The binder covered a stretch of exposed strands on a DUF1795 domain-containing protein from Nitrosospira multiformis, along with a neighbouring helix and loop. This surface mixed hydrophobic side chains with charged ones and offered backbone groups for hydrogen bonding.

Target sequence: MAAERTLGPDGPPLAYPIQEVNLHLIRQAGNAAFPVQRISLSGKGSATFERGNELLQVAYPTAELIDLLNELYKIRFFELPSQYTTRYSVFLKEDGMIATSALRMMDTGSTRICFAVTGYEKCITYGRDGPHDLENIVNRVFDDIEKQVKRK

Starting minibinder, 69 residues: NDPEERRYRVHNQTLIHFIGKYLRGEISDERFDDLAEWAMEQEGETEAQPEIVKAAKKIRRELRKRAAA

Predicted complex (target, then binder):
């Protein structure tokens, strides 16, 4: 049976082995008082948490990674825009046309989450205007990892 | 700063993204309904969002009519 491994620019392959998966989550507050935090999750079984001078090996079992991937699919992660850092607005004009305006956001902090498999990568970067469900997923992953570090 | 324009202004980046794809013909009517509904749930209240979605559908219908002529 031929694999349904089709790599389109609009989404990941229909099927891929878990061992190819890499997730990277990066969070920064936009000031020097709070260090950049990085989580790296691998389908090969390794996971790390980096905060300031600390680089720690952490546990992220395959079952939890699969659950996280399912949540990303549920919120349509692969269909979302890749950035929320340029703020747009639209409004309805009197002639029935839709008008667009743009406002550049000043950096006050940012979050970036990336999914990668062989031949496909999707990242989303947001500041304070990320979709609610994506923000919740990312915050939960950081919370879960931070609890492991504190237990030691 | 027309009060009527402010009443119909939308800042929801996810919804704006999907409106763009829809007007370009990249997603179907049915799929756009699902995506727009989800996008509206992701941000706080705004009365303008359903009106902008309606306007996008009207514009898309007009674009299809012009292409068929």

At the start, a binder loop ran along target S89 to L92, helix 2 lay over target E79 to V90, helix 3 met target I75 to L80, and helix 4 reached target V90 to L92 and I98. All structures and effects described here are a model's predictions, plausible but untested by experiment. Each variant carried binder mutations and was compared with the parent sequence, the best design up to that point.

## Variant 1: E5L and Q13F

With E5L in helix 1 and Q13F in helix 2, predicted affinity fell. Binder E5 had only grazed target F91, but Q13 had rested against target Y84, R87 and Y88 and hydrogen-bonded to the Y88 backbone. The variant could not be placed reliably. Phenylalanine cannot make that bond, a plausible cost, though neither mutation was tested alone.

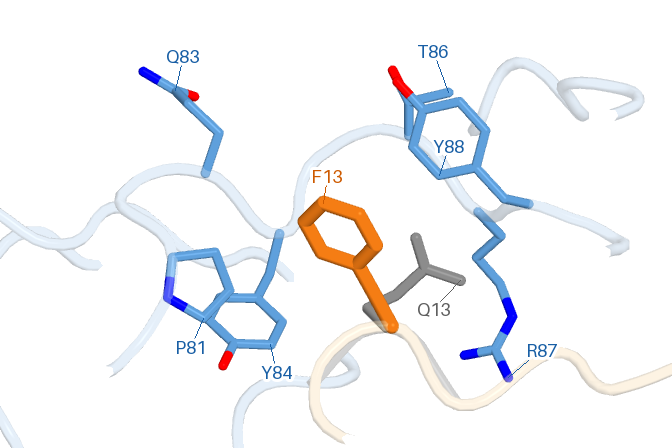
Q13F beside target Y84, R87 and Y88, with the old side chain gray, the new one orange and target residues blue. Here and below, any dashes link polar atoms that lie close in one sampled model; the description keeps to bonds found in a majority of the models.

## Variant 2: T14L

T14L, in helix 2, made the modelled interaction much weaker. The threonine had hydrogen-bonded to target Y84, and the variant had no dependable pose. Leucine is larger and has no polar group, so the site probably needed a partner for the tyrosine.

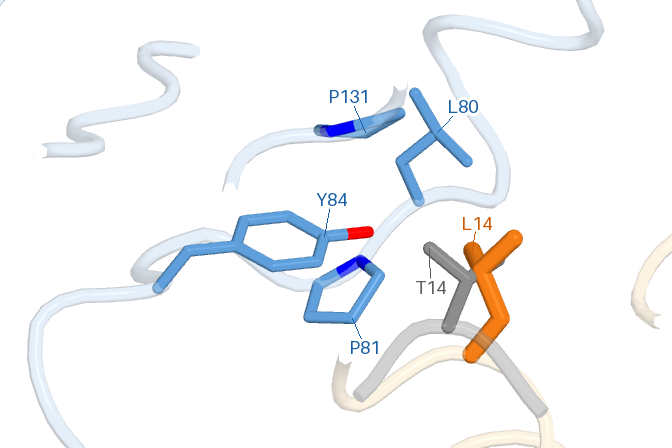
T14L near target L80, P81 and Y84.

## Variant 3: V10A

Predicted affinity dropped with the loop mutation V10A. Binder V10 had formed a backbone-to-backbone hydrogen bond with target V90, and the variant's placement was uncertain. Alanine keeps the same backbone groups, but may have lacked valine's preference for an extended, strand-like shape.

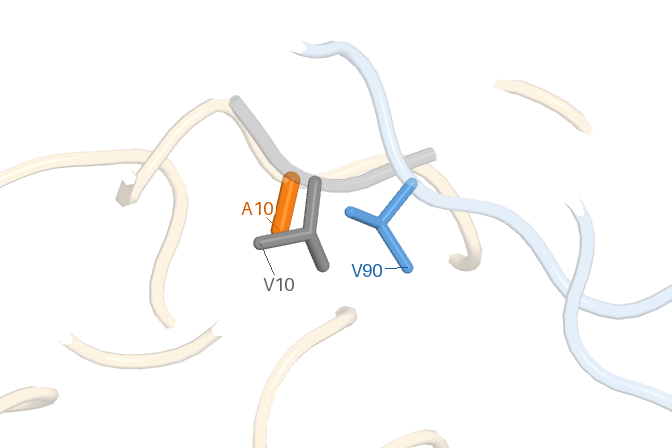
V10A next to target V90.

## Variant 4: R9N

R9N, in the same loop, weakened the modelled interaction. Asparagine still touched target F91 but lost arginine's hydrogen bond to target S89, probably for lack of reach. A new contact between binder H11 and target R87 did not make up the difference.

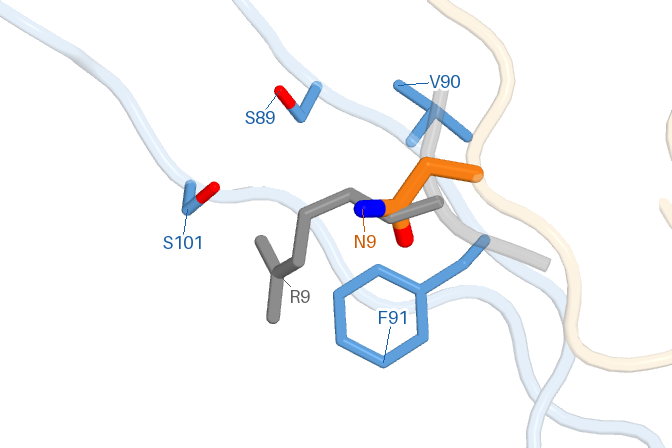
R9N with target S89, F91 and S101.

## Variant 5: T14D

With T14D, predicted affinity rose. Aspartate kept the hydrogen bond to target Y84, and binder L35 gained a contact with target E79. A short carboxylate may accept a bond from the tyrosine hydroxyl better than threonine does, an option leucine lacked entirely. T14D entered the parent sequence.

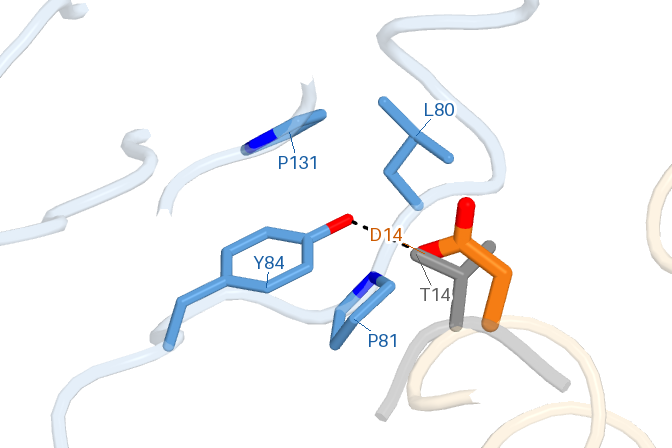
T14D near target L80, P81 and Y84.

## Variant 6: D14E and L35N

Pairing D14E with L35N in helix 3 weakened the modelled interaction sharply. Glutamate still bonded to target Y84 and now leaned on target L80, P81 and Y84, while asparagine replaced leucine's packing against target R76 and E79 with hydrogen bonds.

The binder shifted, however. Its R9 lost target S89 and F91 and approached the like-charged target R87, and its V10 lost the backbone bond to target V90. Either mutation could have caused the move, which apparently cost more than the local gains returned.

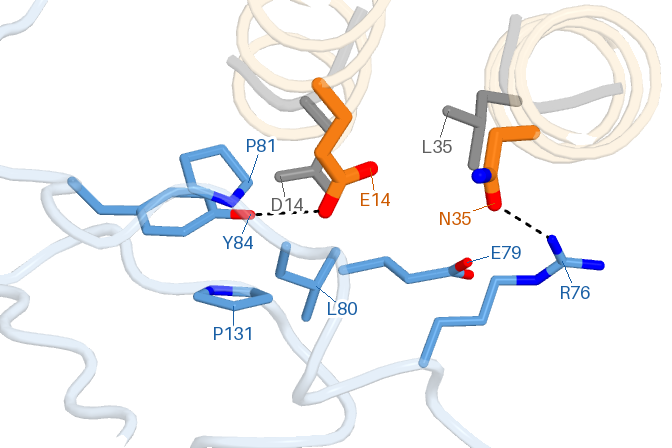
D14E and L35N among target R76, E79, L80, P81 and Y84.

## Variant 7: V10L and I59M

Predicted affinity declined when V10L was combined with I59M in helix 4. Leucine preserved valine's backbone bond and packing with target V90, and methionine reached target M97 as well as I98. Binder Y8 gained a backbone bond to target L92, and binder H11 traded packing for a hydrogen bond at target S89. But binder I52 and A55 both lost target L92, so looser helix 4 packing may explain the decline.

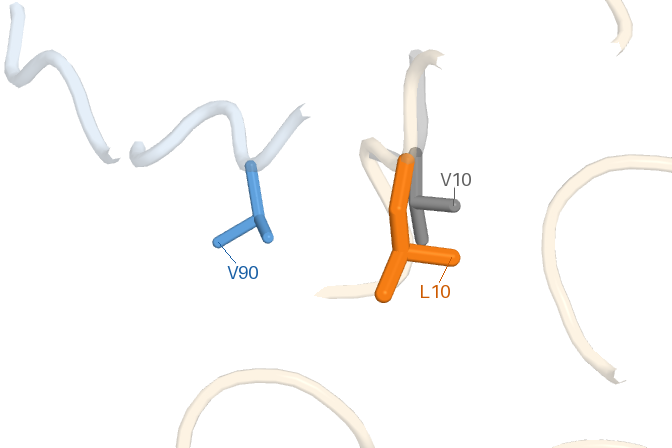
V10L beside target V90.

## Variant 8: F18R and I19W

F18R and I19W, neighbours in helix 2, brought a steep fall in predicted affinity. Binder F18 had lain against target E79, and I19 had just brushed target I98. Arginine might have paired with the glutamate, but no reliable pose emerged. Losing the aromatic ring or crowding the helix with tryptophan could each have been responsible.

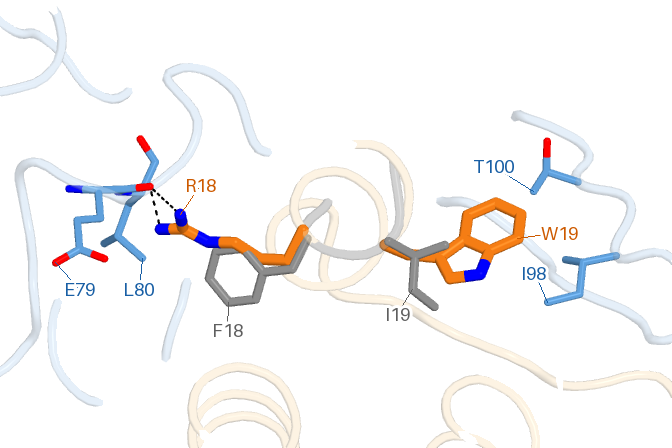
F18R and I19W with target E79, L80, I98 and T100.

## Variant 9: Y8L and V10I

The modelled interaction became far weaker with Y8L and V10I. In the parent sequence, binder Y8 lightly touched target V90 to L92, while V10 both bonded to and nestled against target V90. The variant's pose was unresolved. Isoleucine retains valine's branching, so its extra bulk or the missing tyrosine may have disturbed the loop.

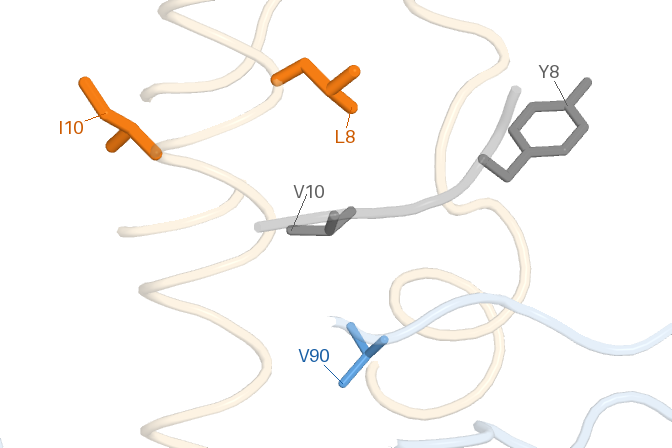
V10I and Y8L near target V90, with the variant laid onto the earlier design's pose.

## Variant 10: E4L and G20H

E4L in helix 1 and G20H in helix 2 together raised predicted affinity. Neither position had made steady contact before. Leucine now lay against target E94, and histidine both touched and hydrogen-bonded to target T100. Binder I59 also reached target M97, although binder D2 came near the like-charged target E94. The wider footprint probably helped, and both mutations were carried forward.

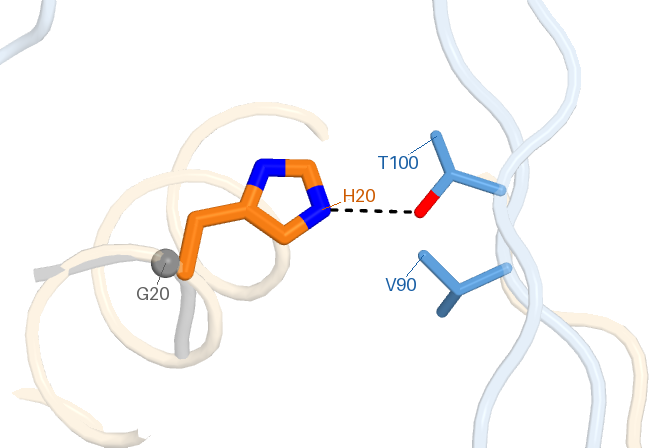
G20H with target V90 and T100.

## Variant 11: H11F and Q13E

With H11F in the loop and Q13E, predicted affinity fell a long way. Binder H11 had sat against target S89, and Q13 had bonded to the target Y88 backbone. No trustworthy pose was found. Glutamate, like phenylalanine earlier, lacks glutamine's hydrogen-donating amide, which could explain both results, but H11F may also have contributed.

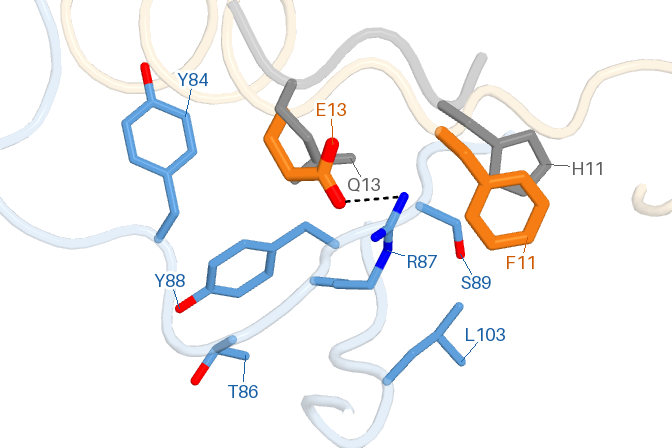
Q13E and H11F near target Y84, R87, Y88 and S89.

## Variant 12: P50L and L63Q

The modelled interaction grew stronger with P50L and L63Q, both in helix 4. Neither position touched the target steadily, before or after. Binder I52 gained target I98, while binder A55 lost target L92. These contacts hardly explained the gain, though replacing proline may have let the helix settle differently. Both mutations joined the parent sequence.

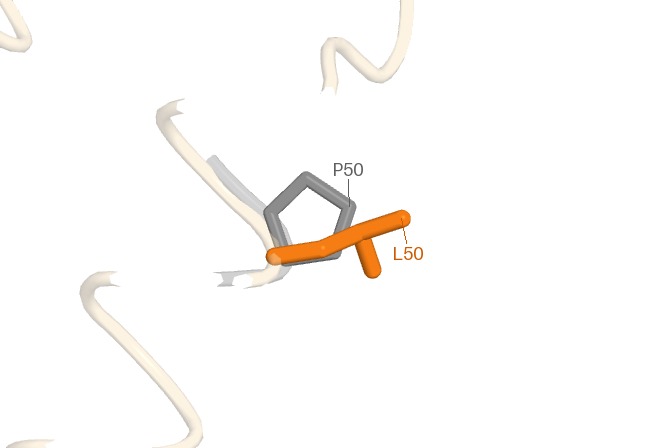
P50L, with no target residue close enough to be drawn.

## Variant 13: D2T and R66A

D2T near the N-terminus and R66A in helix 4 left predicted affinity about level. Threonine removed the like-charge pairing with target E94 and only skimmed it, and position 66 stayed out of steady contact. The repulsion was probably minor, and the parent sequence was kept.

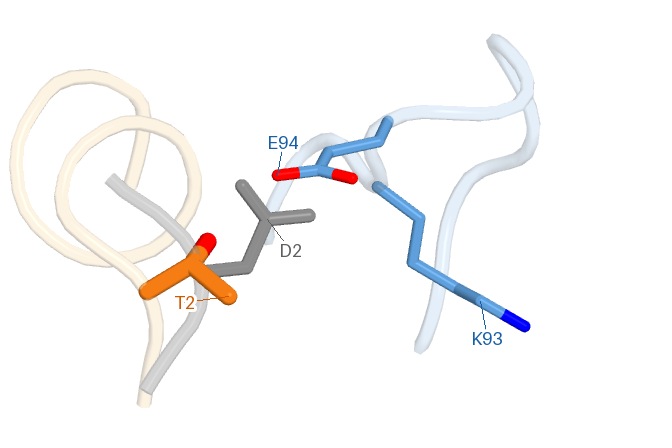
D2T beside target K93 and E94.

## Variant 14: R31Q

R31Q, in helix 3, made little difference to the modelled interaction and was not adopted. Arginine had formed salt bridges with target D10 and E79, whereas glutamine merely grazed target G8. The bridges apparently added little overall, perhaps because water competes for exposed charges.

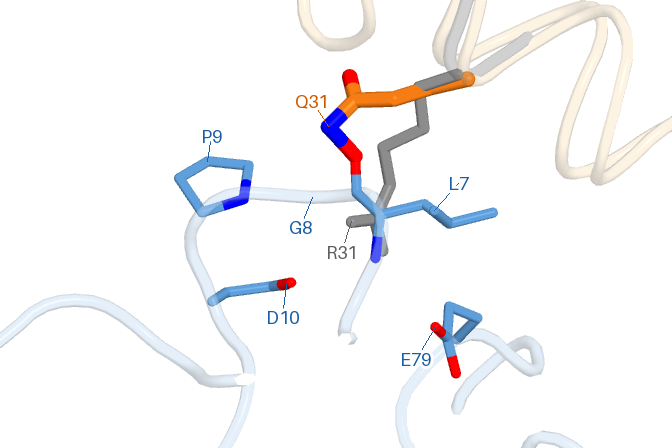
R31Q near target G8, D10 and E79.

## Variant 15: N1S and E26L

Predicted affinity held steady with the loop mutations N1S and E26L. Neither position had a lasting target contact in either form. Binder R31 came near the like-charged target R76 without evident cost, and the parent sequence stood.

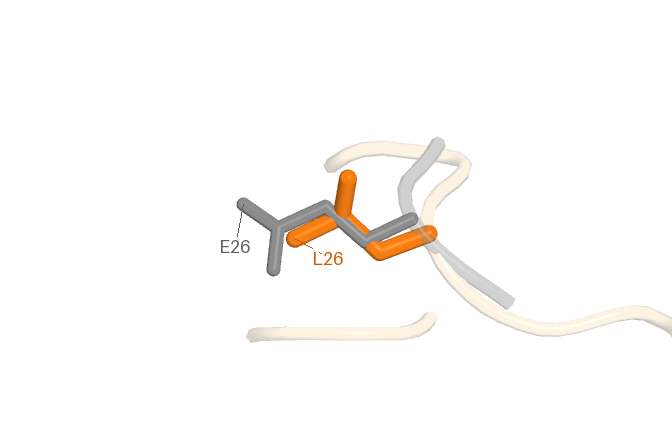
E26L, with no target residue near enough to be shown.

## Variant 16: D2T and E43D

Combining D2T with E43D in helix 3 left the modelled interaction essentially unchanged. Removing the negative charge near target E94 again brought no clear gain, and position 43 made no steady contact with either side chain. Neither mutation was kept.

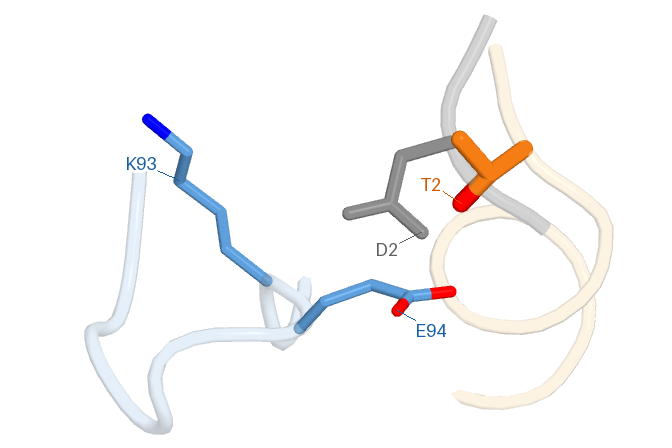
D2T with target K93 and E94.

## Variant 17: N1S and E43D

N1S with E43D scarcely moved predicted affinity. Both were conservative swaps at positions without steady target contact, so the interface probably had little to respond to. The parent sequence remained.

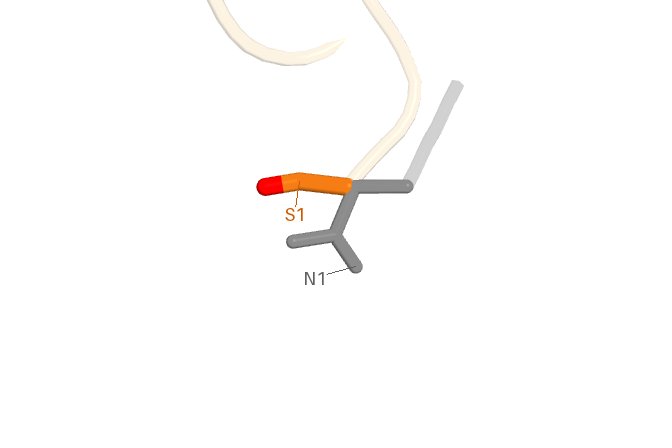
N1S, with no target residue within drawing range.

## Variant 18: H17M and L35R

H17M in helix 2 and L35R lowered predicted affinity greatly. Methionine kept histidine's contact with target P81 but lost target L80 and the hydrogen bond to the target E79 backbone. Arginine retained leucine's contacts and added a salt bridge to target E79, yet placed its positive charge beside target R76. Binder D34 also approached the like-charged target E79. The lost bond and the repulsions probably outweighed the bridge, though their shares could not be separated.

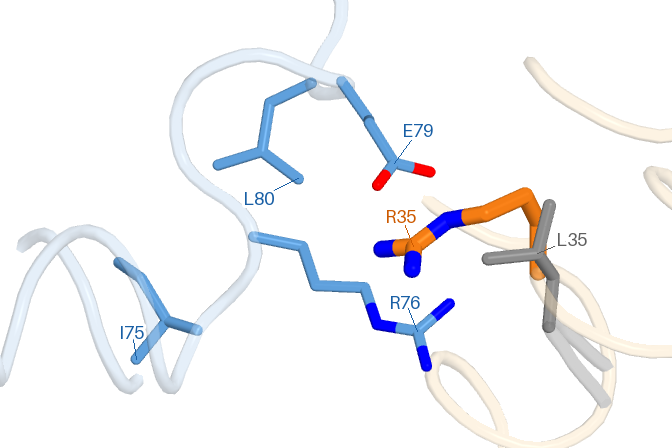
L35R among target I75, R76, E79 and L80.

## What the target wants

The best design was variant 12, carrying E4L, T14D, G20H, P50L and L63Q. Its predicted affinity was far above that of the start, and its interface was modelled with confidence.

Final sequence: NDPLERRYRVHNQDLIHFIHKYLRGEISDERFDDLAEWAMEQEGETEAQLEIVKAAKKIRREQRKRAAA

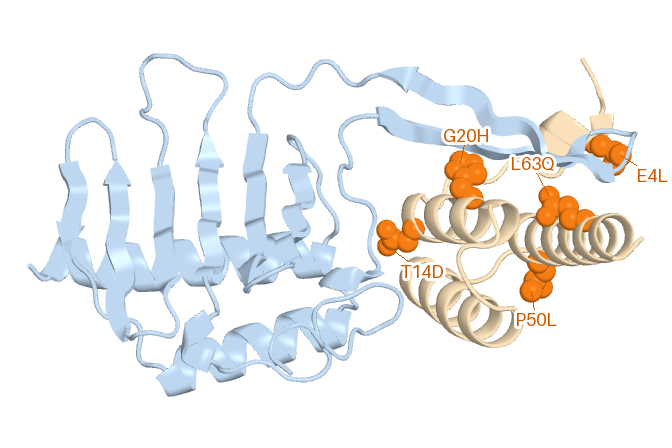
The final complex, with the target pale blue, the binder pale orange and side chains that differ from the start as orange spheres.

The predictions favored a binder loop paired with the target strand, with backbone bonds from binder Y8 to target L92 and binder V10 to target V90. Valine did best at position 10, and a long hydrogen-bond donor at 9 reached target S89 and S101. In helix 2, they favored a short polar side chain at 14, preferably aspartate, facing target Y84. Evidence from paired mutations also supported Q13 and H17 bonding to the target backbone, and H20 reaching target T100 alongside L4 at target E94.

Hydrophobic packing completed the modelled interface: binder F18 at target E79, L35 and W38 around target R76, and I52, A55 and I59 around target I98. Binder positions 1, 2, 26, 31, 43 and 66 tolerated the changes tried. The predictions argued against leucine at 14, alanine at 10 and asparagine at 9. Less certainly, since the mutations came in pairs, they argued against enlarging V10, removing the hydrogen-bonding groups of Q13 or H17, and placing a polar or charged side chain at 35, where target R76 and E79 presented opposite charges side by side.